Mutating an antibody against the Hillarin LIM domain

The target was the LIM zinc-binding domain of Hillarin from Drosophila melanogaster. Its site consisted mostly of loops, with cysteines and histidines set among charged and small polar residues.

Target sequence: STCLRCSETVYQVDRVGPLKDFTFFHSGCFKCVHCGTKLTLKTYFNNQHKQDDKEVYCSSHVPKSGPG

Starting antibody Fv: VH: QVQLVQSGAEVKKPGSSVKVSCKASGYTFTSSTISWVRQAPGQGLEYLGIIVERTGVTNYNEKFKGRVTITADKSTSTAYMELSSLRSEDTAVYYCARNSIAYDDSNYQKEVWGQGTMVTVSS VL: DVVMTQSPLSLPVTLGQPASISCRSSQSLVREDQEVQLYWFQQRPGQSPRRLIYKVSNRSSGVPDRFSGSGSGTDFTLKISRVEAEDVGVYYCMQNSKSPATFGQGTKLEIK

Here is the predicted structure of the unmutated complex.
């Protein structure tokens, strides 16, 4: 498995995932792509506005579903 | 060596648009972000928005929603900020800045800023 | 939006003496994950800004240890233990705990 964030191999002992579209991260790479805050499986968000966006976000920086 | 080189100064009329480029060298567009910040003459800093290099996903300061568009071209390693419906108060130096998000917190120590692009809006 | 208020706005300092800059936020910057995203930037005359401190107290690479940050909640401080000539410039605090990121109005440090 390859970490989405750093493109290096993820071994089972240090793996977060599979997430959306079979995406994996190192536990140390599992951070908000916007601000770098550490995430957990309970605190991360996926972008609901772009289907192919495999990145992870914190609640403060996840792209918002605007009323339109 | 990592650098961000911005396009040259622009003089624009009210109501027009400006598009500032920010070309990255010394690294490949990856899981990093480009932020855009401006500074009116003699004034402080103001955040415009951010783009994720890999995905093109943006987040904008709502103050500028509808007028600012931030894009990236991975094939040229260049980010762009376009501001439309220009007003005299948009006169400012516009900066791009890169932050790399990786395994450890030392990534915050690898911040890079462009040299700034002066945009002057006058009739 | 979170308003960031700096004090003082102008700070004349004698070379070699300490300096202290205060930054106060209109809302607590403590997130649900307990992280506080409070940053300090330096802008020397004629240059782009550079980050000095991230996440309240962590120095960026290449920043001398005479710079230190502290604080919690709504009150934050940047200290320079011994001001040097190259420290002249404008200092900004910035928060990114709540969207959008917002800056303080800046503190101009100068040698008197």
């Amino acid at each position: 498995s390859t970490c989405l964030r750093c493109s290096e191999t993820v071994y089972q002992v240090d793996r977060v995932g599979p997430l959306k579209d079979f995406t994996f991260f190192h536990s140390g790479c599992f951070k908000c792509v916007h601000c770098g805050t550490k995430l957990t499986l309970k605190t991360y968000f996926n972008n609901q506005h772009k289907q192919d966006d495999k990145e992870v976000y914190c609640s403060s920086h996840v792209p918002k579903s605007g009323p339109g | 060596q990592v650098q961000l080189v911005q396009s040259g100064a622009e003089v624009k009329k009210p109501g027009s648009s400006v598009k500032v480029s920010c070309k990255a060298s010394g690294y490949t567009f990856t899981s990093s972000t480009i932020s855009w910040v401006r500074q009116a003459p003699g004034q402080g800093l103001e955040y415009l928005g951010i783009i994720v290099e890999r995905t093109g996903v943006t987040n904008y300061n709502e103050k500028f929603k509808g007028r600012v568009t931030i894009t990236a071209d991975k094939s040229t390693s260049t980010a762009y900020m376009e501001l439309s419906s220009l007003r005299s108060e948009d006169t400012a130096v516009y900066y791009c800045a890169r932050n790399s998000i990786a395994y450890d917190d030392s990534n915050y120590q690898k911040e890079v800023w462009g040299q700034g692009t002066m945009v002057t809006v006058s009739s | 939006d979170v308003v960031m208020t700096q004090s003082p706005l102008s700070l004349p300092v004698t070379l070699g003496q300490p300096a202290s800059i205060s930054c106060r936020s209109s809302q607590s910057l403590v997130r649900e994950d307990q992280e506080v995203q409070l940053y300090w930037f330096q802008q020397r005359p004629g240059q782009s800004p550079r980050r000095l401190i991230y996440k309240v107290s962590n120095r960026s690479s290449g920043v001398p240890d005479r710079f230190s940050g502290s604080g919690s909640g709504t009150d934050f401080t940047l200290k320079i233990s011994r001001v040097e000539a190259e420290d002249v410039g404008v200092y900004y605090c910035m928060q990114n705990s709540k969207s959008p990121a917002t800056f303080g109005q800046g503190t101009k440090l100068e040698i008197k």

Residues are numbered sequentially along each chain, not by an antibody convention. Every structure and every effect on binding was a computational prediction, not a measurement.

The first design combined heavy-chain V57H+A102W with light-chain R31W. Originally, V57 rested on target D53, the A102 backbone hydrogen-bonded to target K31, and R31 lay against target T37 and C58. The prediction was a probably neutral change, so the starting antibody remained the current lead. The new side chains could not be placed reliably, leaving the result unexplained.

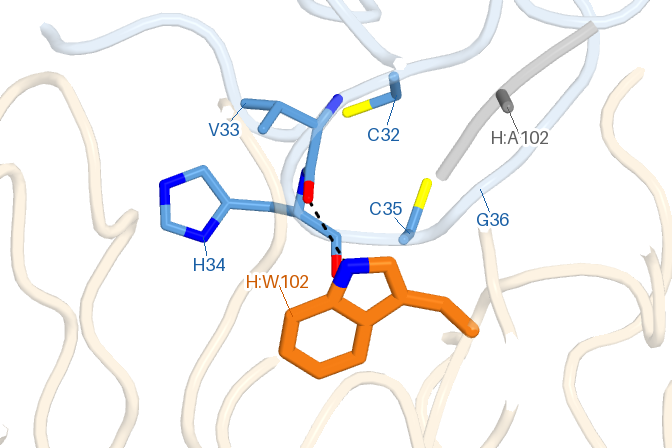
Heavy-chain A102W near target V33, H34 and C35, with the old binder overlaid on the new pose, the old side chain gray, the new one orange and target residues blue. Each close-up shows one of several predicted models, with close polar atoms joined by dashes; the text goes by what most predictions agree on, which may be fewer bonds.

Heavy-chain S31Q replaced a serine that touched target R5 and hydrogen-bonded to the target backbone at L4 and R5. Predicted engagement persisted unchanged. Glutamine kept the R5 contacts but lost the L4 bond. Nearby, heavy-chain R54 gained a salt bridge to target E55 while approaching the like-charged target R5, effects that may have cancelled.

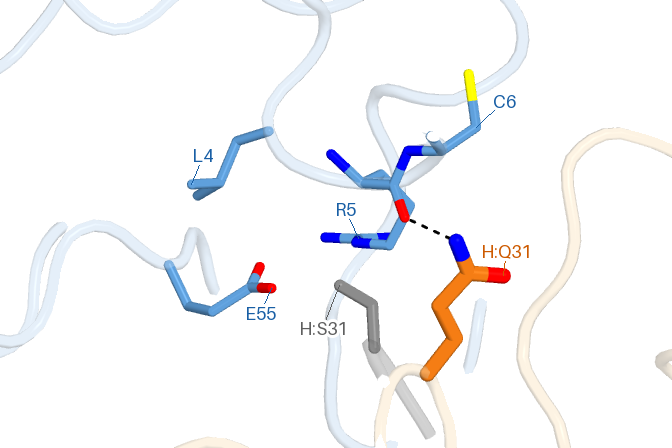
Heavy-chain S31Q with target L4, R5, C6 and E55.

Next came heavy-chain N59Y with light-chain E35S. N59 had only grazed target H34 and H61, whereas E35 pressed against target T37 and hydrogen-bonded to it. The model suggested that the pair left affinity lower than before. Neither new residue had a dependable position, and this design alone could not apportion the loss.

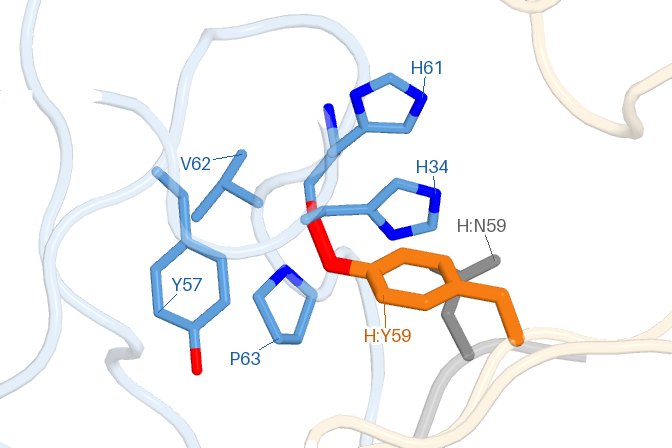
Heavy-chain N59Y with target H34, Y57, H61 and P63.

Heavy-chain S31H and light-chain E35H put histidines in place of the serine beside target L4 and R5 and the glutamate beside target T37. Carrying both, the binder was impaired in predicted binding relative to the current lead. The geometry of the histidines was too uncertain to show why.

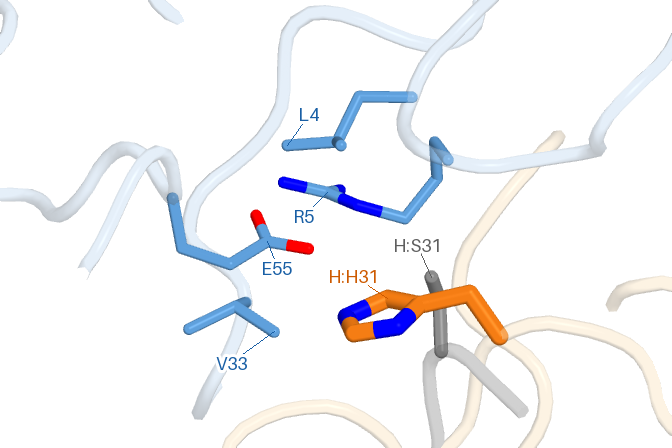
Heavy-chain S31H with target L4, R5, V33 and E55.

Heavy-chain N59Q lengthened the amide side chain that skimmed target H34 and H61. Its computed effect on binding was an improvement, and this design became the current lead. Glutamine hydrogen-bonded to target H34 and the H61 backbone, and packed against target H34 and P63. The extra methylene probably brought the amide within reach of its partners.

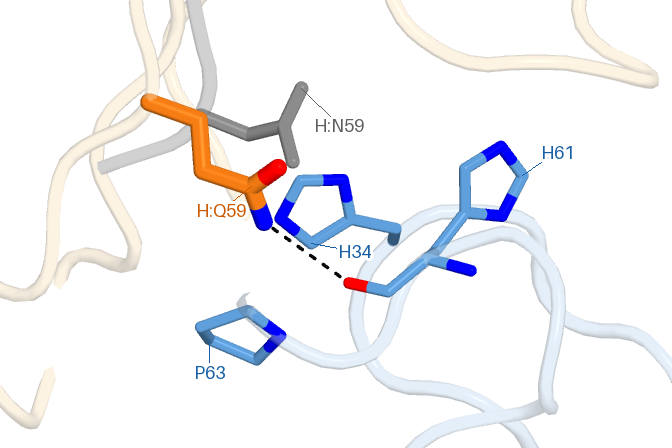
Heavy-chain N59Q with target H34, H61 and P63.

Heavy-chain R54K was then paired with light-chain Q37T. R54 had hydrogen-bonded to the backbone of target L4, and Q37 had rested on target C35. The predicted effect on binding was probably neutral, and neither mutation was kept. Threonine preserved the C35 contact, while lysine merely brushed target L4 and S7. New bonds from heavy-chain S31 to target L4 and E55 may have compensated.

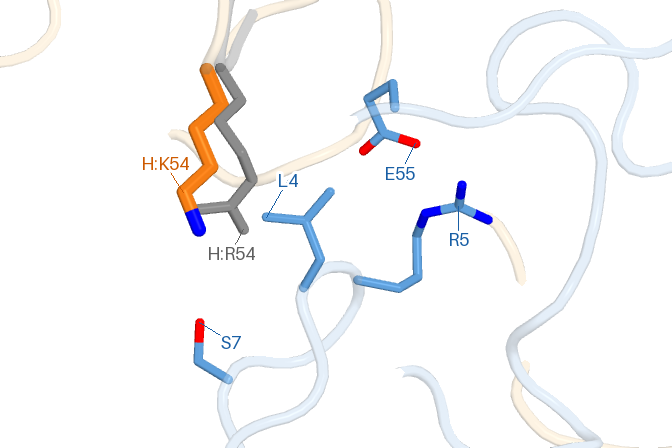
Heavy-chain R54K with target L4, R5, S7 and E55.

Heavy-chain R54N+T55K changed the same arginine and its neighbor, whose backbone hydrogen-bonded to target K50. Modelled engagement waned. With neither replacement reliably positioned, the contacts offered no explanation.

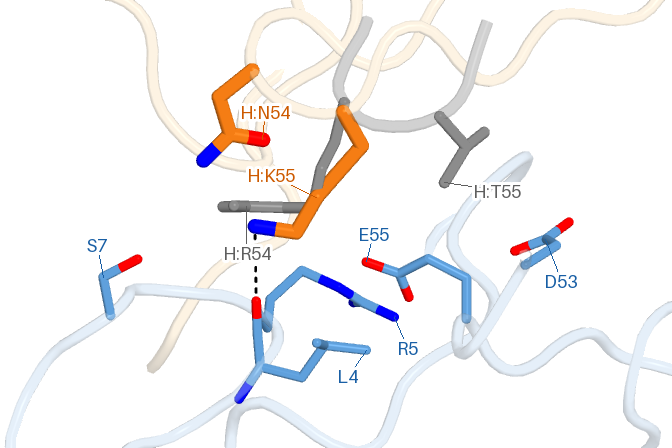
Heavy-chain R54N+T55K with target L4, R5, D53 and E55.

Light-chain E35S, now alone, shortened the glutamate that hydrogen-bonded to target T37. The model put affinity below that of the current lead. Serine scarcely reached T37, and heavy-chain I101 lost its packing on target K31 and V33. A short, uncharged residue may have supported this edge of the interface less well.

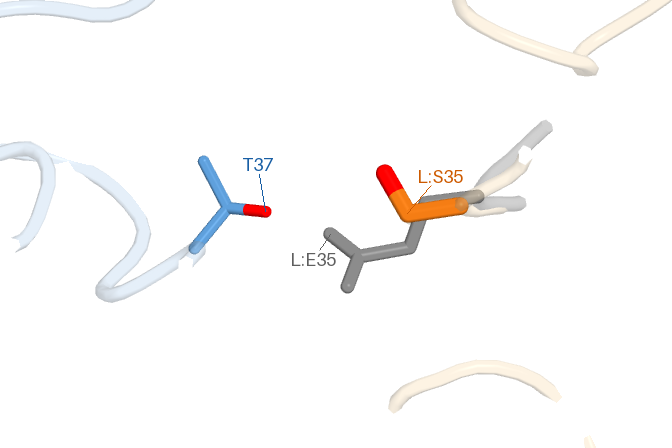
Light-chain E35S with target T37.

Another design joined heavy-chain V52I+N107D to light-chain R31E. V52 had packed against target V33, N107 had lightly touched target G36 and T37, and R31 had leaned on target C58. With these mutations, the binder was greatly impaired in predicted binding. No trustworthy placement emerged for the new residues. Added negative charge was a possible cause, but no mutation was isolated.

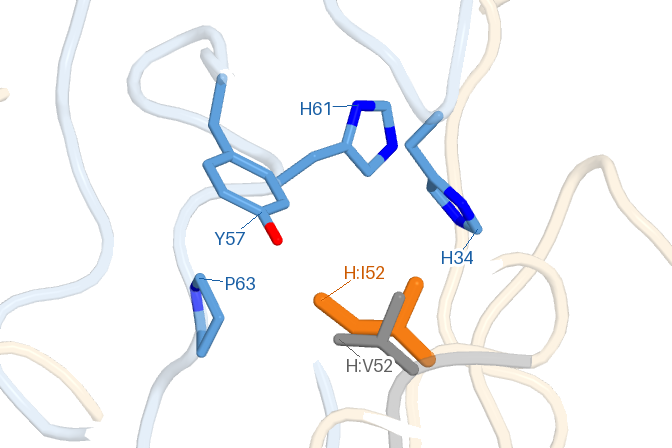
Heavy-chain V52I near target H34, Y57, H61 and P63, with the old binder overlaid on the new pose.

Heavy-chain Q59N accompanied light-chain R31E+E35D. Q59 had contacted target H34, H61 and P63, while R31 met target C58 and E35 bonded to target T37. The computed effect on binding was a large reduction, again without dependable new contacts. Shortening the glutamine and glutamate plausibly cost reach. R31E also fell under suspicion, having appeared in both steep declines.

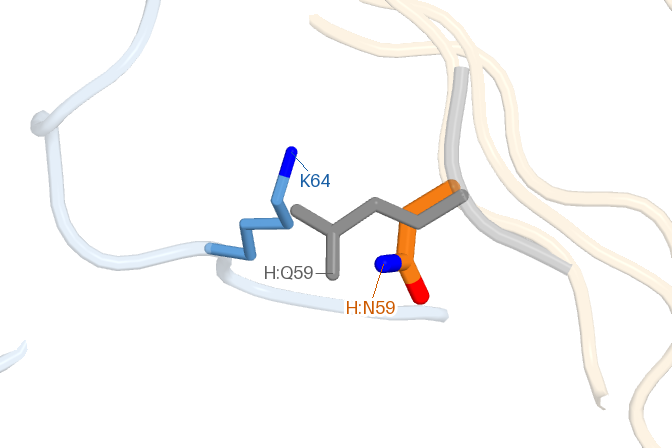
Heavy-chain Q59N near target K64, with the old binder overlaid on the new pose.

Heavy-chain V57F and light-chain R31V replaced the valine resting on target D53 and the arginine against target C58. The prediction was probably a neutral change, and the current lead stood. Phenylalanine settled on target P63, while the new valine only grazed target S59 and S60. Heavy-chain Q59 lost its hydrogen bonds to target H34 and H61, which may have offset gains elsewhere.

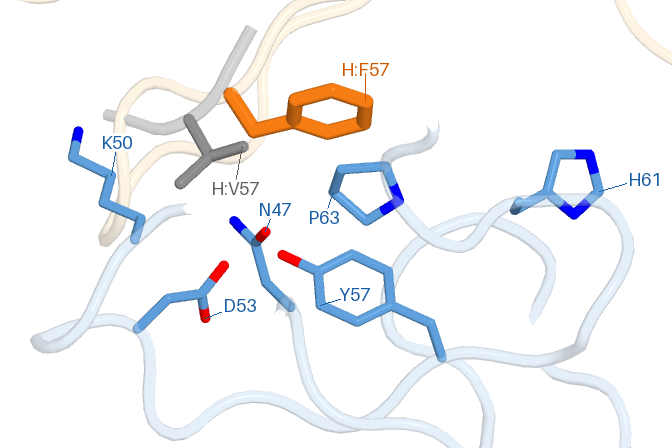
Heavy-chain V57F with target D53, Y57, H61 and P63.

Heavy-chain V52I+Y103R altered the valine on target V33 and the tyrosine on target C29. Predicted engagement intensified greatly, and this design became the current lead. Isoleucine spanned target V33 and Y57. Arginine formed a salt bridge with target E8, hydrogen-bonded to target H26, and lay along target H26, G28 and C29. The larger hydrophobic group and the long, positively charged side chain could each have helped, but their shares could not be separated.

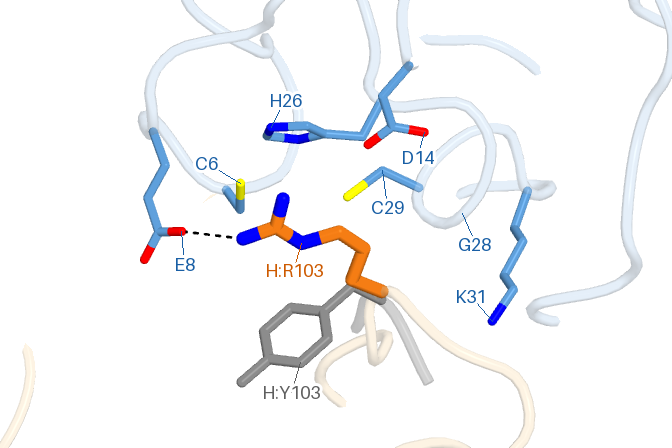
Heavy-chain Y103R with target E8, H26, G28 and C29.

Heavy-chain A102G+Q109A came with light-chain R31I. The A102 backbone had bonded to target K31, Q109 had brushed target H34, C35 and G36, and R31 had touched target C58. The model suggested higher affinity than before, and all three mutations entered the current lead. Glycine kept the backbone bond, alanine made no lasting contact, and isoleucine hardly reached target S60. Meanwhile, light-chain D33 met target T43, and light-chain Q34 packed against target C58 and bonded to target S59. The benefit may therefore have been indirect, through a resettled light-chain loop, with no single mutation earning the credit.

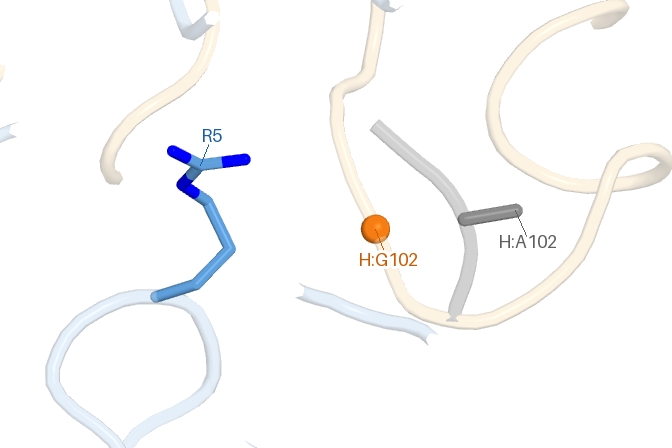
Heavy-chain A102G with target R5.

Heavy-chain Q59L+G102Q was combined with light-chain N96Y. Q59 had hydrogen-bonded to the target H61 backbone, G102 to target K31, and N96 to target H34 and H61. Carrying these, the binder was about unchanged in predicted binding, and none was kept. Leucine and tyrosine both lay against the two histidines, and the new glutamine touched target C6. Added packing may have balanced the lost side-chain hydrogen bonds, while the backbone bonds from positions 102 and 96 survived.

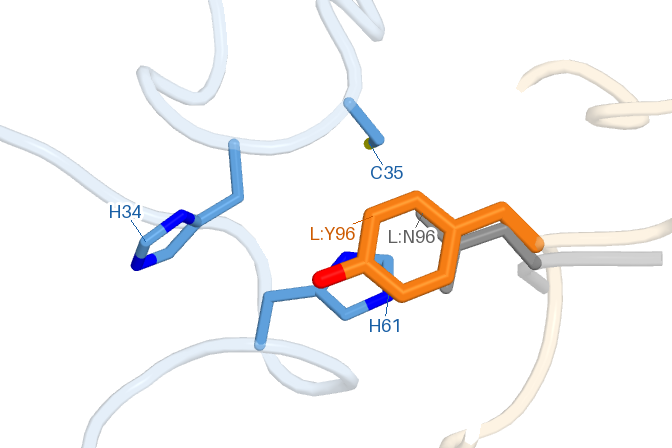
Light-chain N96Y with target H34, C35 and H61.

Heavy-chain G102T added a branched side chain where glycine had bonded to target K31. Its computed effect on binding, judged against the current lead, was neutral, so glycine stayed. Threonine made the same bond, probably because it depended on the backbone and not the side chain.

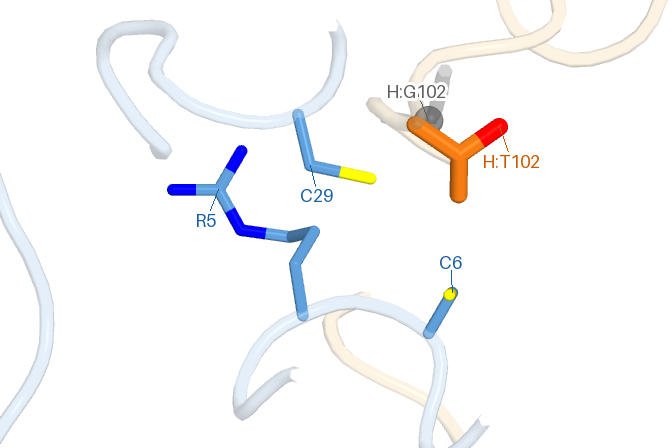
Heavy-chain G102T with target R5, C6 and C29.

The best design overall carried heavy-chain V52I+N59Q+A102G+Y103R+Q109A and light-chain R31I. It was predicted to bind far better than the starting antibody, with a confidently modelled interface.

Final antibody Fv: VH: QVQLVQSGAEVKKPGSSVKVSCKASGYTFTSSTISWVRQAPGQGLEYLGIIIERTGVTQYNEKFKGRVTITADKSTSTAYMELSSLRSEDTAVYYCARNSIGRDDSNYAKEVWGQGTMVTVSS VL: DVVMTQSPLSLPVTLGQPASISCRSSQSLVIEDQEVQLYWFQQRPGQSPRRLIYKVSNRSSGVPDRFSGSGSGTDFTLKISRVEAEDVGVYYCMQNSKSPATFGQGTKLEIK

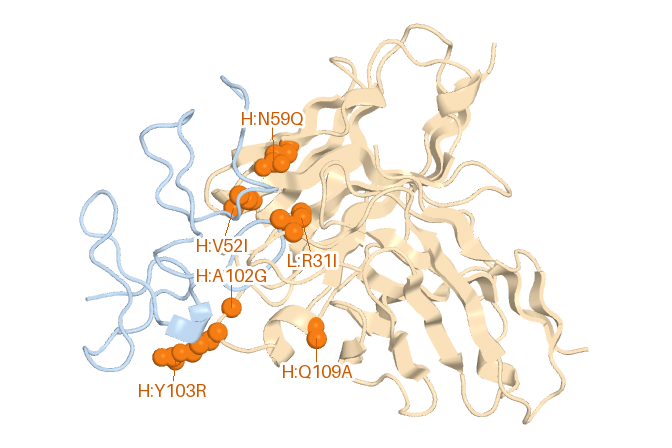
The final complex, with the target pale blue, the binder pale orange and the side chains that differ from the start as orange spheres.

In the heavy chain, the predictions favored aliphatic residues at 50 and 52 against target V33, H34 and Y57, glutamine at 59 reaching the target H61 backbone, and arginine at 103 along target H26, G28 and C29. Target K31 was held by heavy-chain D105 and the backbone of position 102, which tolerated several side chains. In the light chain, polar Q34, N96 and S97 bonded to the target stretch from S59 to H61, while E35 engaged target T37 and K38.

The predictions argued against replacing light-chain E35, since every design that did so fared worse, although only serine was tested alone. They also disfavored heavy-chain R54N+T55K as a pair. Light-chain position 31 accepted hydrophobic residues, but glutamate there looked worth avoiding, with the caution that it was only ever tried alongside other mutations.